A phenylalanine on a strand of the target offers its ring to the binder, in a site that also has isoleucines, aromatic loop residues and several acidic side chains. The target is the chaperone protein FimC from the Klebsiella/Raoultella group, and the design is a helical minibinder of 78 residues. All structures and outcomes here are computed rather than measured.

Target sequence: MHGDPESAWQQLKFKQAAHRLTVHNPTPYFVSFFTVAVGGKEITEPGMVGPFADKTWPAEGSGTVKWRAINDFGGITDYAQQ

Starting binder: PSRREELQRLFNSLFVELLRQGGTDPRENARRVLRALSDYVEERGGSEDLRELLDRLRDHVERGKRIYKNLRAALAAD

This is the structural model for those sequences.
């Protein structure tokens, strides 16, 4: 689904493995992260994930993934979680 | 990584840092990031390609709308 660019950050899909967190962006838009955390442990410099792309980080936490993005206007979104 | 990839990473890191410090003005944040990118390029001897990129980024800031989207897209373009 290719939704509104301002909703792309809500469509991200995360998968956890031992010591790794992978995000898949199913949208045609870049999503820039302000924060990404797994089980309350923040990932250092999460960067951005490109259109239809995956990105993997070393991650020490487990459990709920919470994140905020930087929107197209330079503001910070609300939290999303999985 | 290419120098463009290095600029993209620096852009992301600096913009997030300004937001963490409480910077809420996207235009001012973008101006400060561009200054840092320009300093980085000049320290390394600058190339015509990188200077042209910085000129495009300055134009995106002047346009005012969706500043972060436009900066992001310009840095990612090949």
């Amino acid at each position: 689904m290719h939704g509104d660019p301002e909703s792309a950050w809500q469509q991200l899909k995360f998968k956890q493995a031992a010591h790794r967190l992978t995000v898949h962006n199913p949208t045609p838009y870049f999503v820039s992260f302000f924060t990404v955390a797994v089980g309350g442990k923040e990932i250092t410099e999460p960067g951005m994930v490109g259109p239809f792309a995956d990105k993997t980080w070393p991650a020490e936490g487990s459990g709920t993934v919470k994140w905020r993005a930087i929107n197209d206007f330079g503001g910070i979104t609300d939290y999303a979680q999985q | 990584p290419s120098r463009r990839e290095e600029l993209q990473r620096l852009f992301n890191s600096l913009f997030v840092e300004l937001l963490r410090q409480g910077g809420t003005d996207p235009r001012e944040n973008a101006r400060r990031v561009l200054r840092a990118l320009s300093d980085y390029v000049e320290e390394r001897g600058g190339s015509e390609d990188l200077r042209e990129l910085l000129d495009r980024l300055r134009d995106h800031v002047e346009r005012g709308k969706r500043i972060y989207k436009n900066l992001r897209a310009a840095l990612a373009a090949d």

At the start, the binder's helix 1 lies against target Phe34, Ile70 and Ile76, while helix 4 and a nearby loop meet target Asp72 and its neighbours. Each variant is compared with the parent sequence, the best design up to that point.

What does N12D+L19Q do in helix 1?

The variant ranks far worse, with no reliably placed complex. Binder Asn12 only grazes the target, whereas Leu19 nestles against target Phe34, Ile70 and Ile76. A polar amide probably suits that hydrophobic patch poorly, although the two substitutions are not separated here.

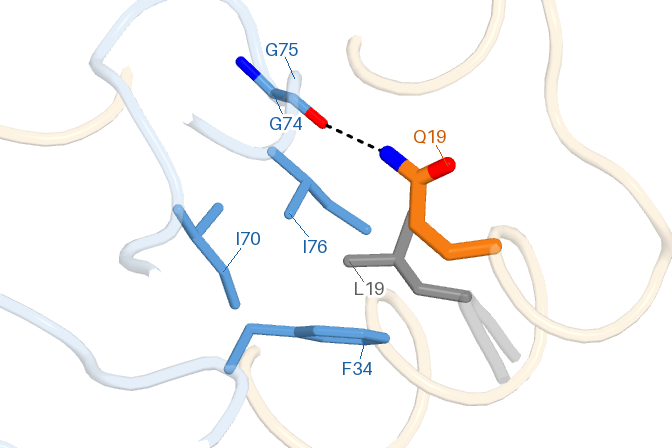
L19Q near target Phe34, Ile70 and Ile76, with the old side chain gray, the new one orange and target residues blue. Dashes in these pictures mark polar contacts in a single prediction; the text follows the consensus of the predictions, so the two can differ.

How does F15Y+K69R fare?

It ranks better and becomes the parent sequence. In helix 1, Tyr15 keeps the ring's contacts with target Ile70 and Gly74 and adds a hydrogen bond to the Gly74 backbone. In helix 4, Arg69 retains the backbone hydrogen bond to target Asp72 and adds a salt bridge to it. Either addition could explain the gain.

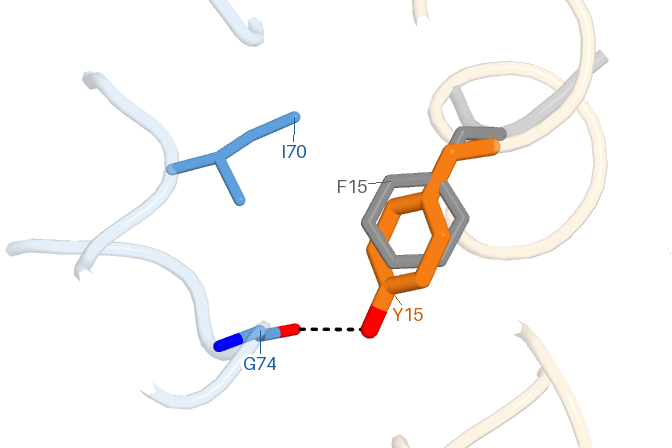
F15Y beside target Ile70 and Gly74.

What follows from P26Q+K65F?

The pair is expected to hurt. Gln26 in helix 2 rests on target Phe73 and Gly74 as proline does, while binder loop position 65 loses a faint contact with Phe73. Losing proline's rigidity may matter, but the contacts give no clear cause.

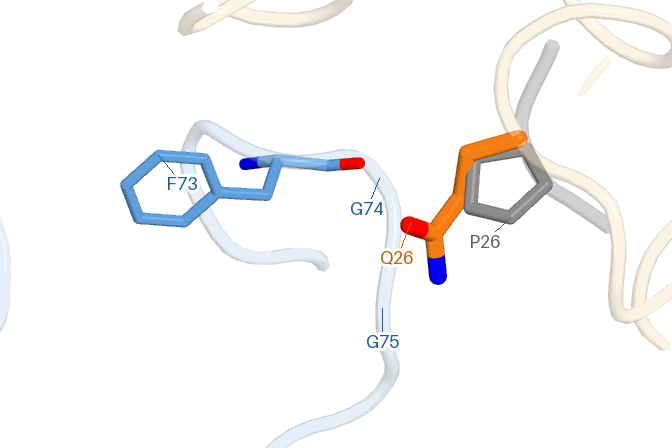
P26Q beside target Phe73 and Gly74.

What happens with V16M?

This is a far poorer predicted binder. Val16 in helix 1 sits against target Phe34. Methionine reaches target Ile70 as well, but binder Arg20 loses its salt bridge to target Glu42, suggesting that extra bulk disturbs the neighbouring fit.

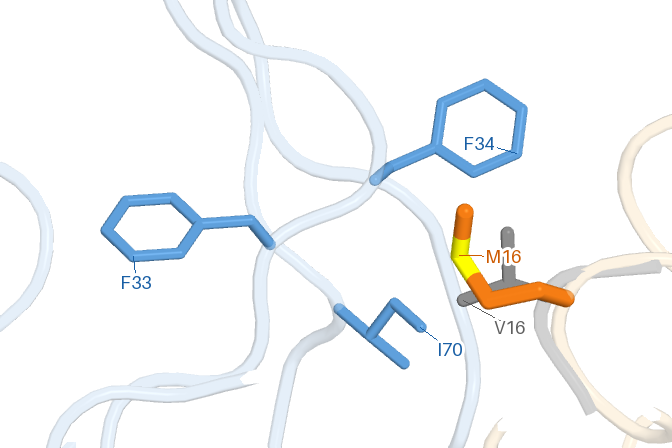
V16M with target Phe33, Phe34 and Ile70.

Where does S13H+R20V rank?

Far worse than the parent, and its position on the target is uncertain. Binder Ser13 merely brushes target Glu45, but Arg20, further along helix 1, lies on target Phe34 and pairs with Glu42. Valine lacks both the reach and the charge, making it the likelier cause.

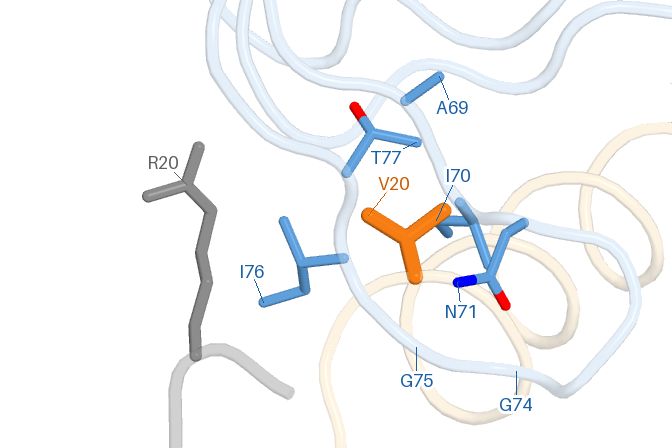
R20V overlaid on the parent's pose, near target Ile70, Gly74 and Ile76.

What about V16I+R69Q?

It underperforms heavily in silico. Like methionine, binder Ile16 adds contact with target Ile70 while the bridge from binder Arg20 to target Glu42 disappears. Binder Gln69 keeps the backbone bond to target Asp72 but cannot form a salt bridge, so both substitutions may contribute.

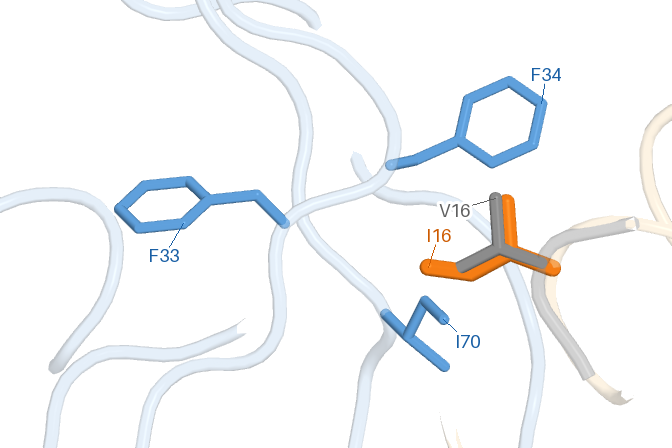
V16I with target Phe33, Phe34 and Ile70.

How does L19Q+P26A compare?

It ranks far worse and yields no dependable binding geometry. Glutamine again replaces the binder leucine on the hydrophobic patch, and alanine removes the proline ring that meets target Phe73 and Gly74. Lost nonpolar packing is a plausible reason.

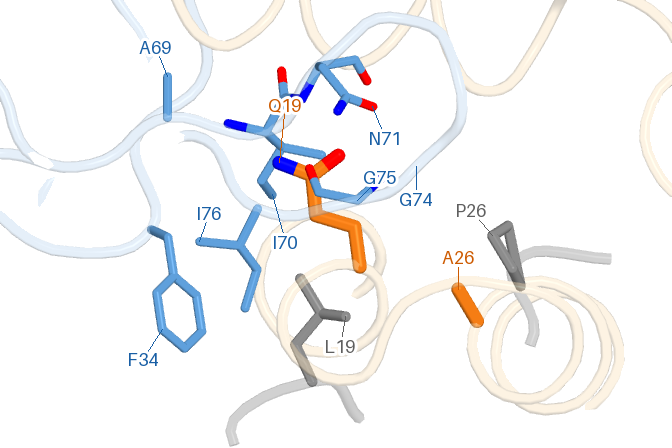
L19Q+P26A overlaid on the parent's pose, near target Phe34, Ile70, Gly74 and Ile76.

What is the effect of S13R?

It outperforms the parent sequence in silico and is carried forward. Like serine, arginine at this helix 1 position makes only marginal contact with target Glu45. Attraction between opposite charges may help, though no salt bridge appears.

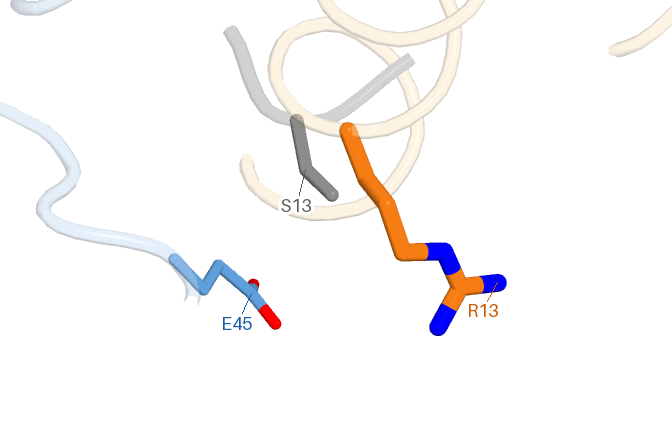
S13R beside target Glu45.

What comes of P1M+Q8F?

The result is a poorer predicted binder. The binder's first residue has no lasting target contact in either form. In helix 1, Phe8 turns a glancing touch on target Met48 into real packing, so the contacts leave the decline unexplained.

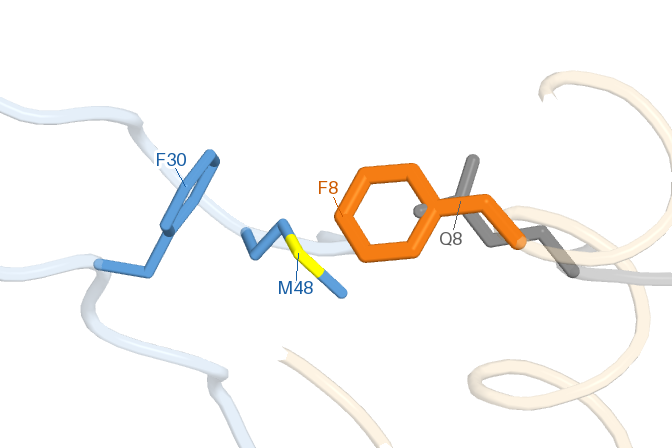
Q8F near target Phe30 and Met48.

How does the design respond to R20Y?

The substitution is expected to hurt greatly, and the binder finds no convincing placement. Arginine can lay its hydrocarbon stem on target Phe34 while its charged tip meets Glu42. Tyrosine is neutral and rigid, and apparently cannot fill that double role.

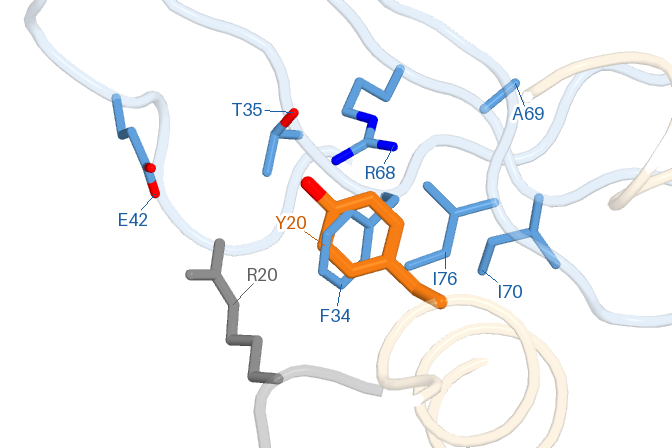
R20Y overlaid on the parent's pose, with target Phe34, Thr35 and Glu42.

What does L10V+R66P bring?

A far worse ranking. Position 10 in helix 1 stays off the interface. Binder loop residue Arg66 forms salt bridges with target Glu6 and Asp72, and proline loses them while still touching Asp72 and Phe73. The missing charge may be responsible, as may changes to the binder's fold.

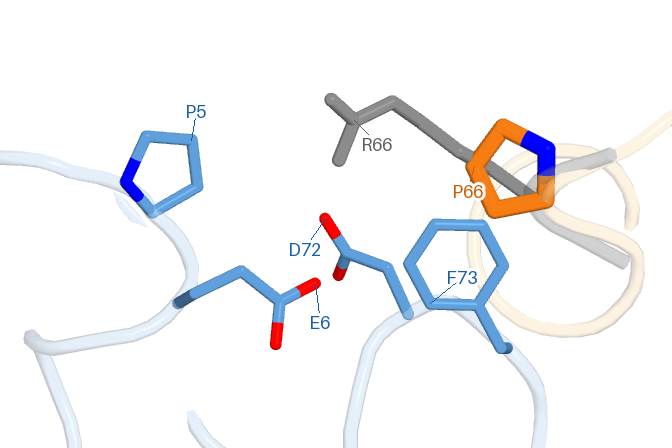
R66P with target Glu6, Asp72 and Phe73.

And V16T+R66S?

This variant underperforms by a wide margin in silico. Binder Thr16 still meets target Phe34, but Ser66 loses the salt bridges and hardly reaches target Asp72 and Phe73. Binder Ile67 also loses its backbone hydrogen bond to Asp72, which suggests a loosened loop.

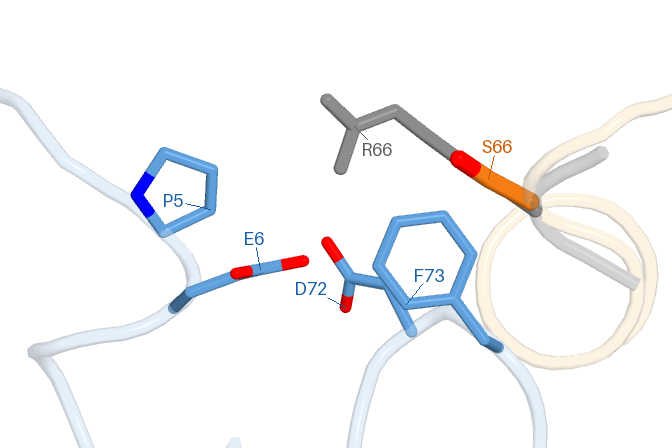
R66S with target Glu6, Asp72 and Phe73.

What does N12D do by itself?

It ranks worse. Binder Asn12 skims target Gly47, whereas aspartate settles against target Met48, perhaps an awkward neighbour for a charge. The decline is milder than with N12D+L19Q, consistent with a separate cost for L19Q, although the parents differ.

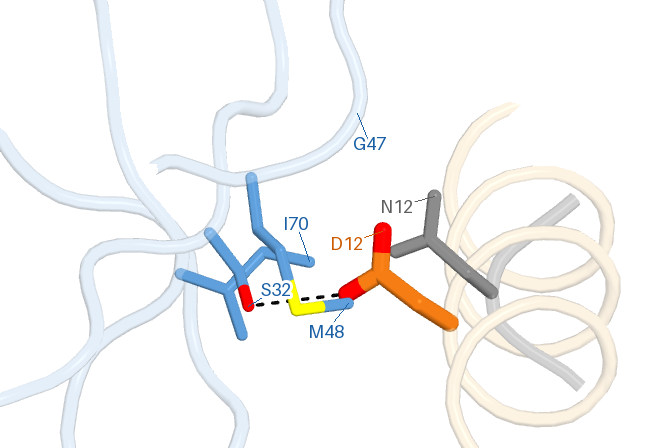
N12D near target Gly47 and Met48.

How does R66F+Y68N turn out?

It is a much poorer predicted binder. Tyr68 in helix 4 covers target Ser32, Ile70 and Gly74. Asparagine trades that packing for contact with target Asp72 and a hydrogen bond to the Asn71 backbone. Binder Phe66 forfeits the salt bridges and Arg69 loses its backbone bond to Asp72, losses that seem to outweigh the new bond.

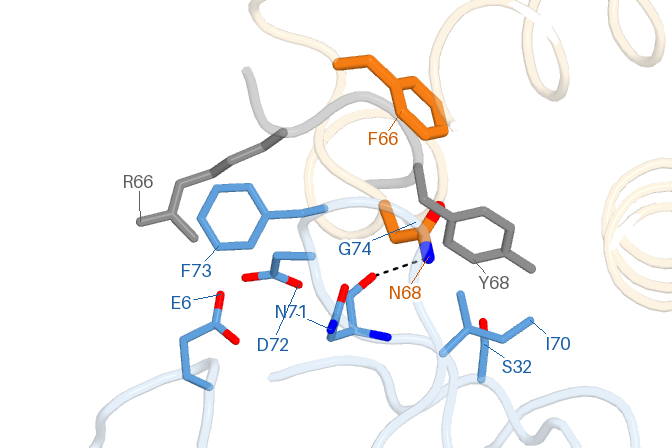
R66F+Y68N with target Glu6, Ser32, Ile70, Asn71 and Asp72.

What is predicted for L19N+P26E?

It ranks far worse, with no well-defined complex. Binder Leu19 and Pro26 both face largely nonpolar surfaces, around target Ile70 and Phe73 respectively. An amide and a carboxylate are probably costly to bury there.

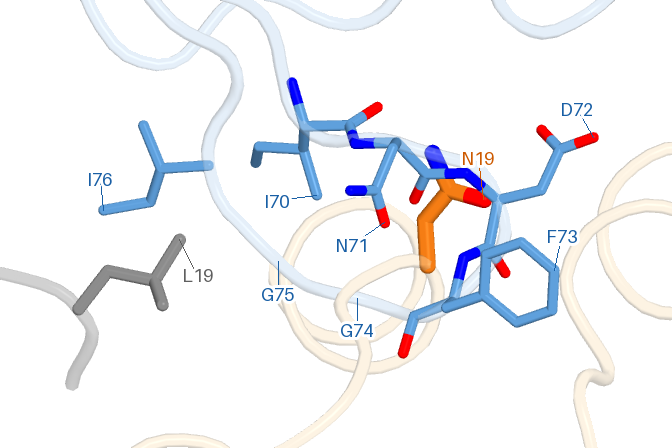
L19N overlaid on the parent's pose, near target Ile70, Gly74 and Ile76.

Where does L19K+R72V leave the design?

The pair is expected to hurt badly, and the docking becomes uncertain. Lysine brings charge to the hydrophobic patch. In helix 4, Arg72 lies on target Phe30 and Met48, hydrogen bonds to Ser32 and pairs with Asp72, a combination valine cannot supply. Either change might be enough.

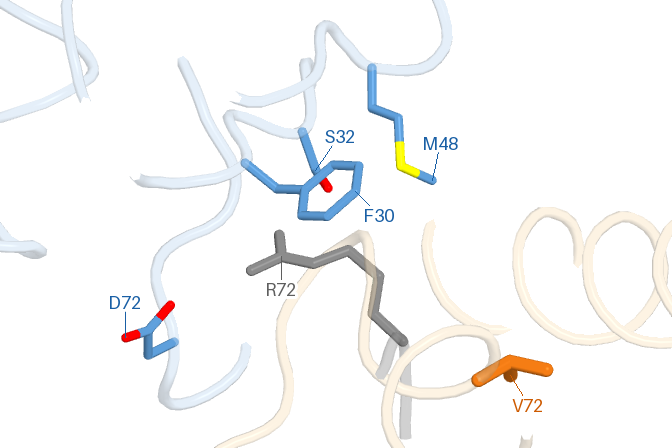
R72V overlaid on the parent's pose, with target Phe30, Ser32, Met48 and Asp72.

How does V16A+R20N perform?

It underperforms severely in silico, with no trustworthy placement. Both substitutions shorten binder side chains that rest on target Phe34, and asparagine offers no charge to target Glu42. Helix 1 presumably loses much of its hold.

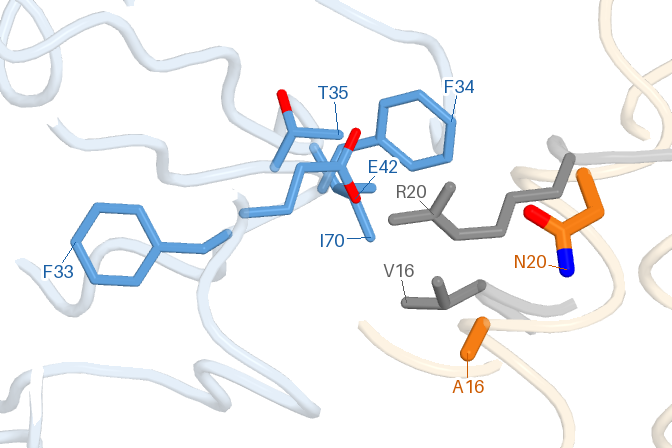
V16A+R20N overlaid on the parent's pose, with target Phe34 and Glu42.

What happens with L18I+D78Q?

The variant ranks better, and both substitutions are kept. Neither position 18 in helix 1 nor the binder's C-terminal residue makes lasting contact with the target, before or after. Internal packing or overall charge may play a part, but the contacts do not explain the gain.

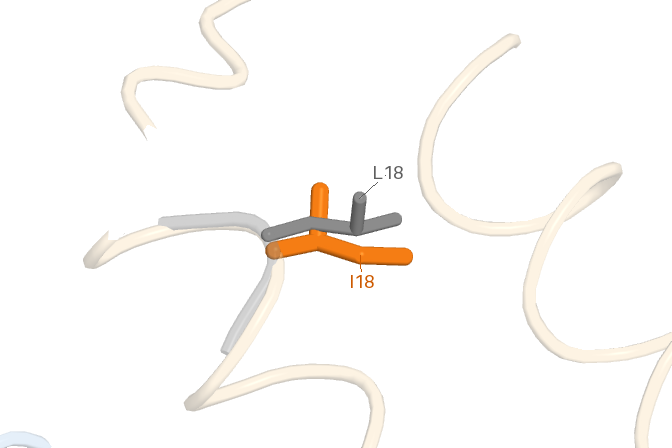
L18I, with no target residue close enough to be drawn.

Which design stands highest overall?

The one carrying S13R+F15Y+L18I+K69R+D78Q, which ranks far better than the start and has a confidently predicted interface.

Final binder: PSRREELQRLFNRLYVEILRQGGTDPRENARRVLRALSDYVEERGGSEDLRELLDRLRDHVERGKRIYRNLRAALAAQ

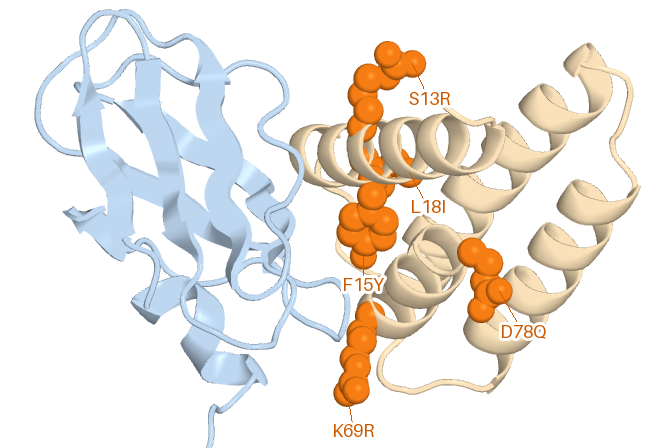
The whole final complex, with the target pale blue, the binder pale orange and side chains that differ from the start as orange spheres.

What does this target want from a binder?

The predictions favor nonpolar cover for target Phe34, Ile70, Phe73, Gly74 and Ile76. The binder supplies it with a compact valine at 16, leucine at 19, proline at 26 and tyrosines at 15 and 68. Backbone hydrogen bonds from binder positions 68 and 69 secure target Asp72.

Around that centre, they favor arginines, which combine packing with positive charge. Binder Arg20 spans target Phe34 and Glu42, and binder Arg13 lies against target Glu45 in the final model. Single substitutions support both choices. Binder Arg66, Arg69 and Arg72 gather around target Asp72, though their salt bridges vary between models and their support comes from paired substitutions.

The predictions argue against extra bulk at binder position 16, aspartate at 12 and replacement of Arg20. With less certainty about the individual causes, they also disfavor polar or charged residues at 19 and 26, and the loss of Arg66, Tyr68 or Arg72.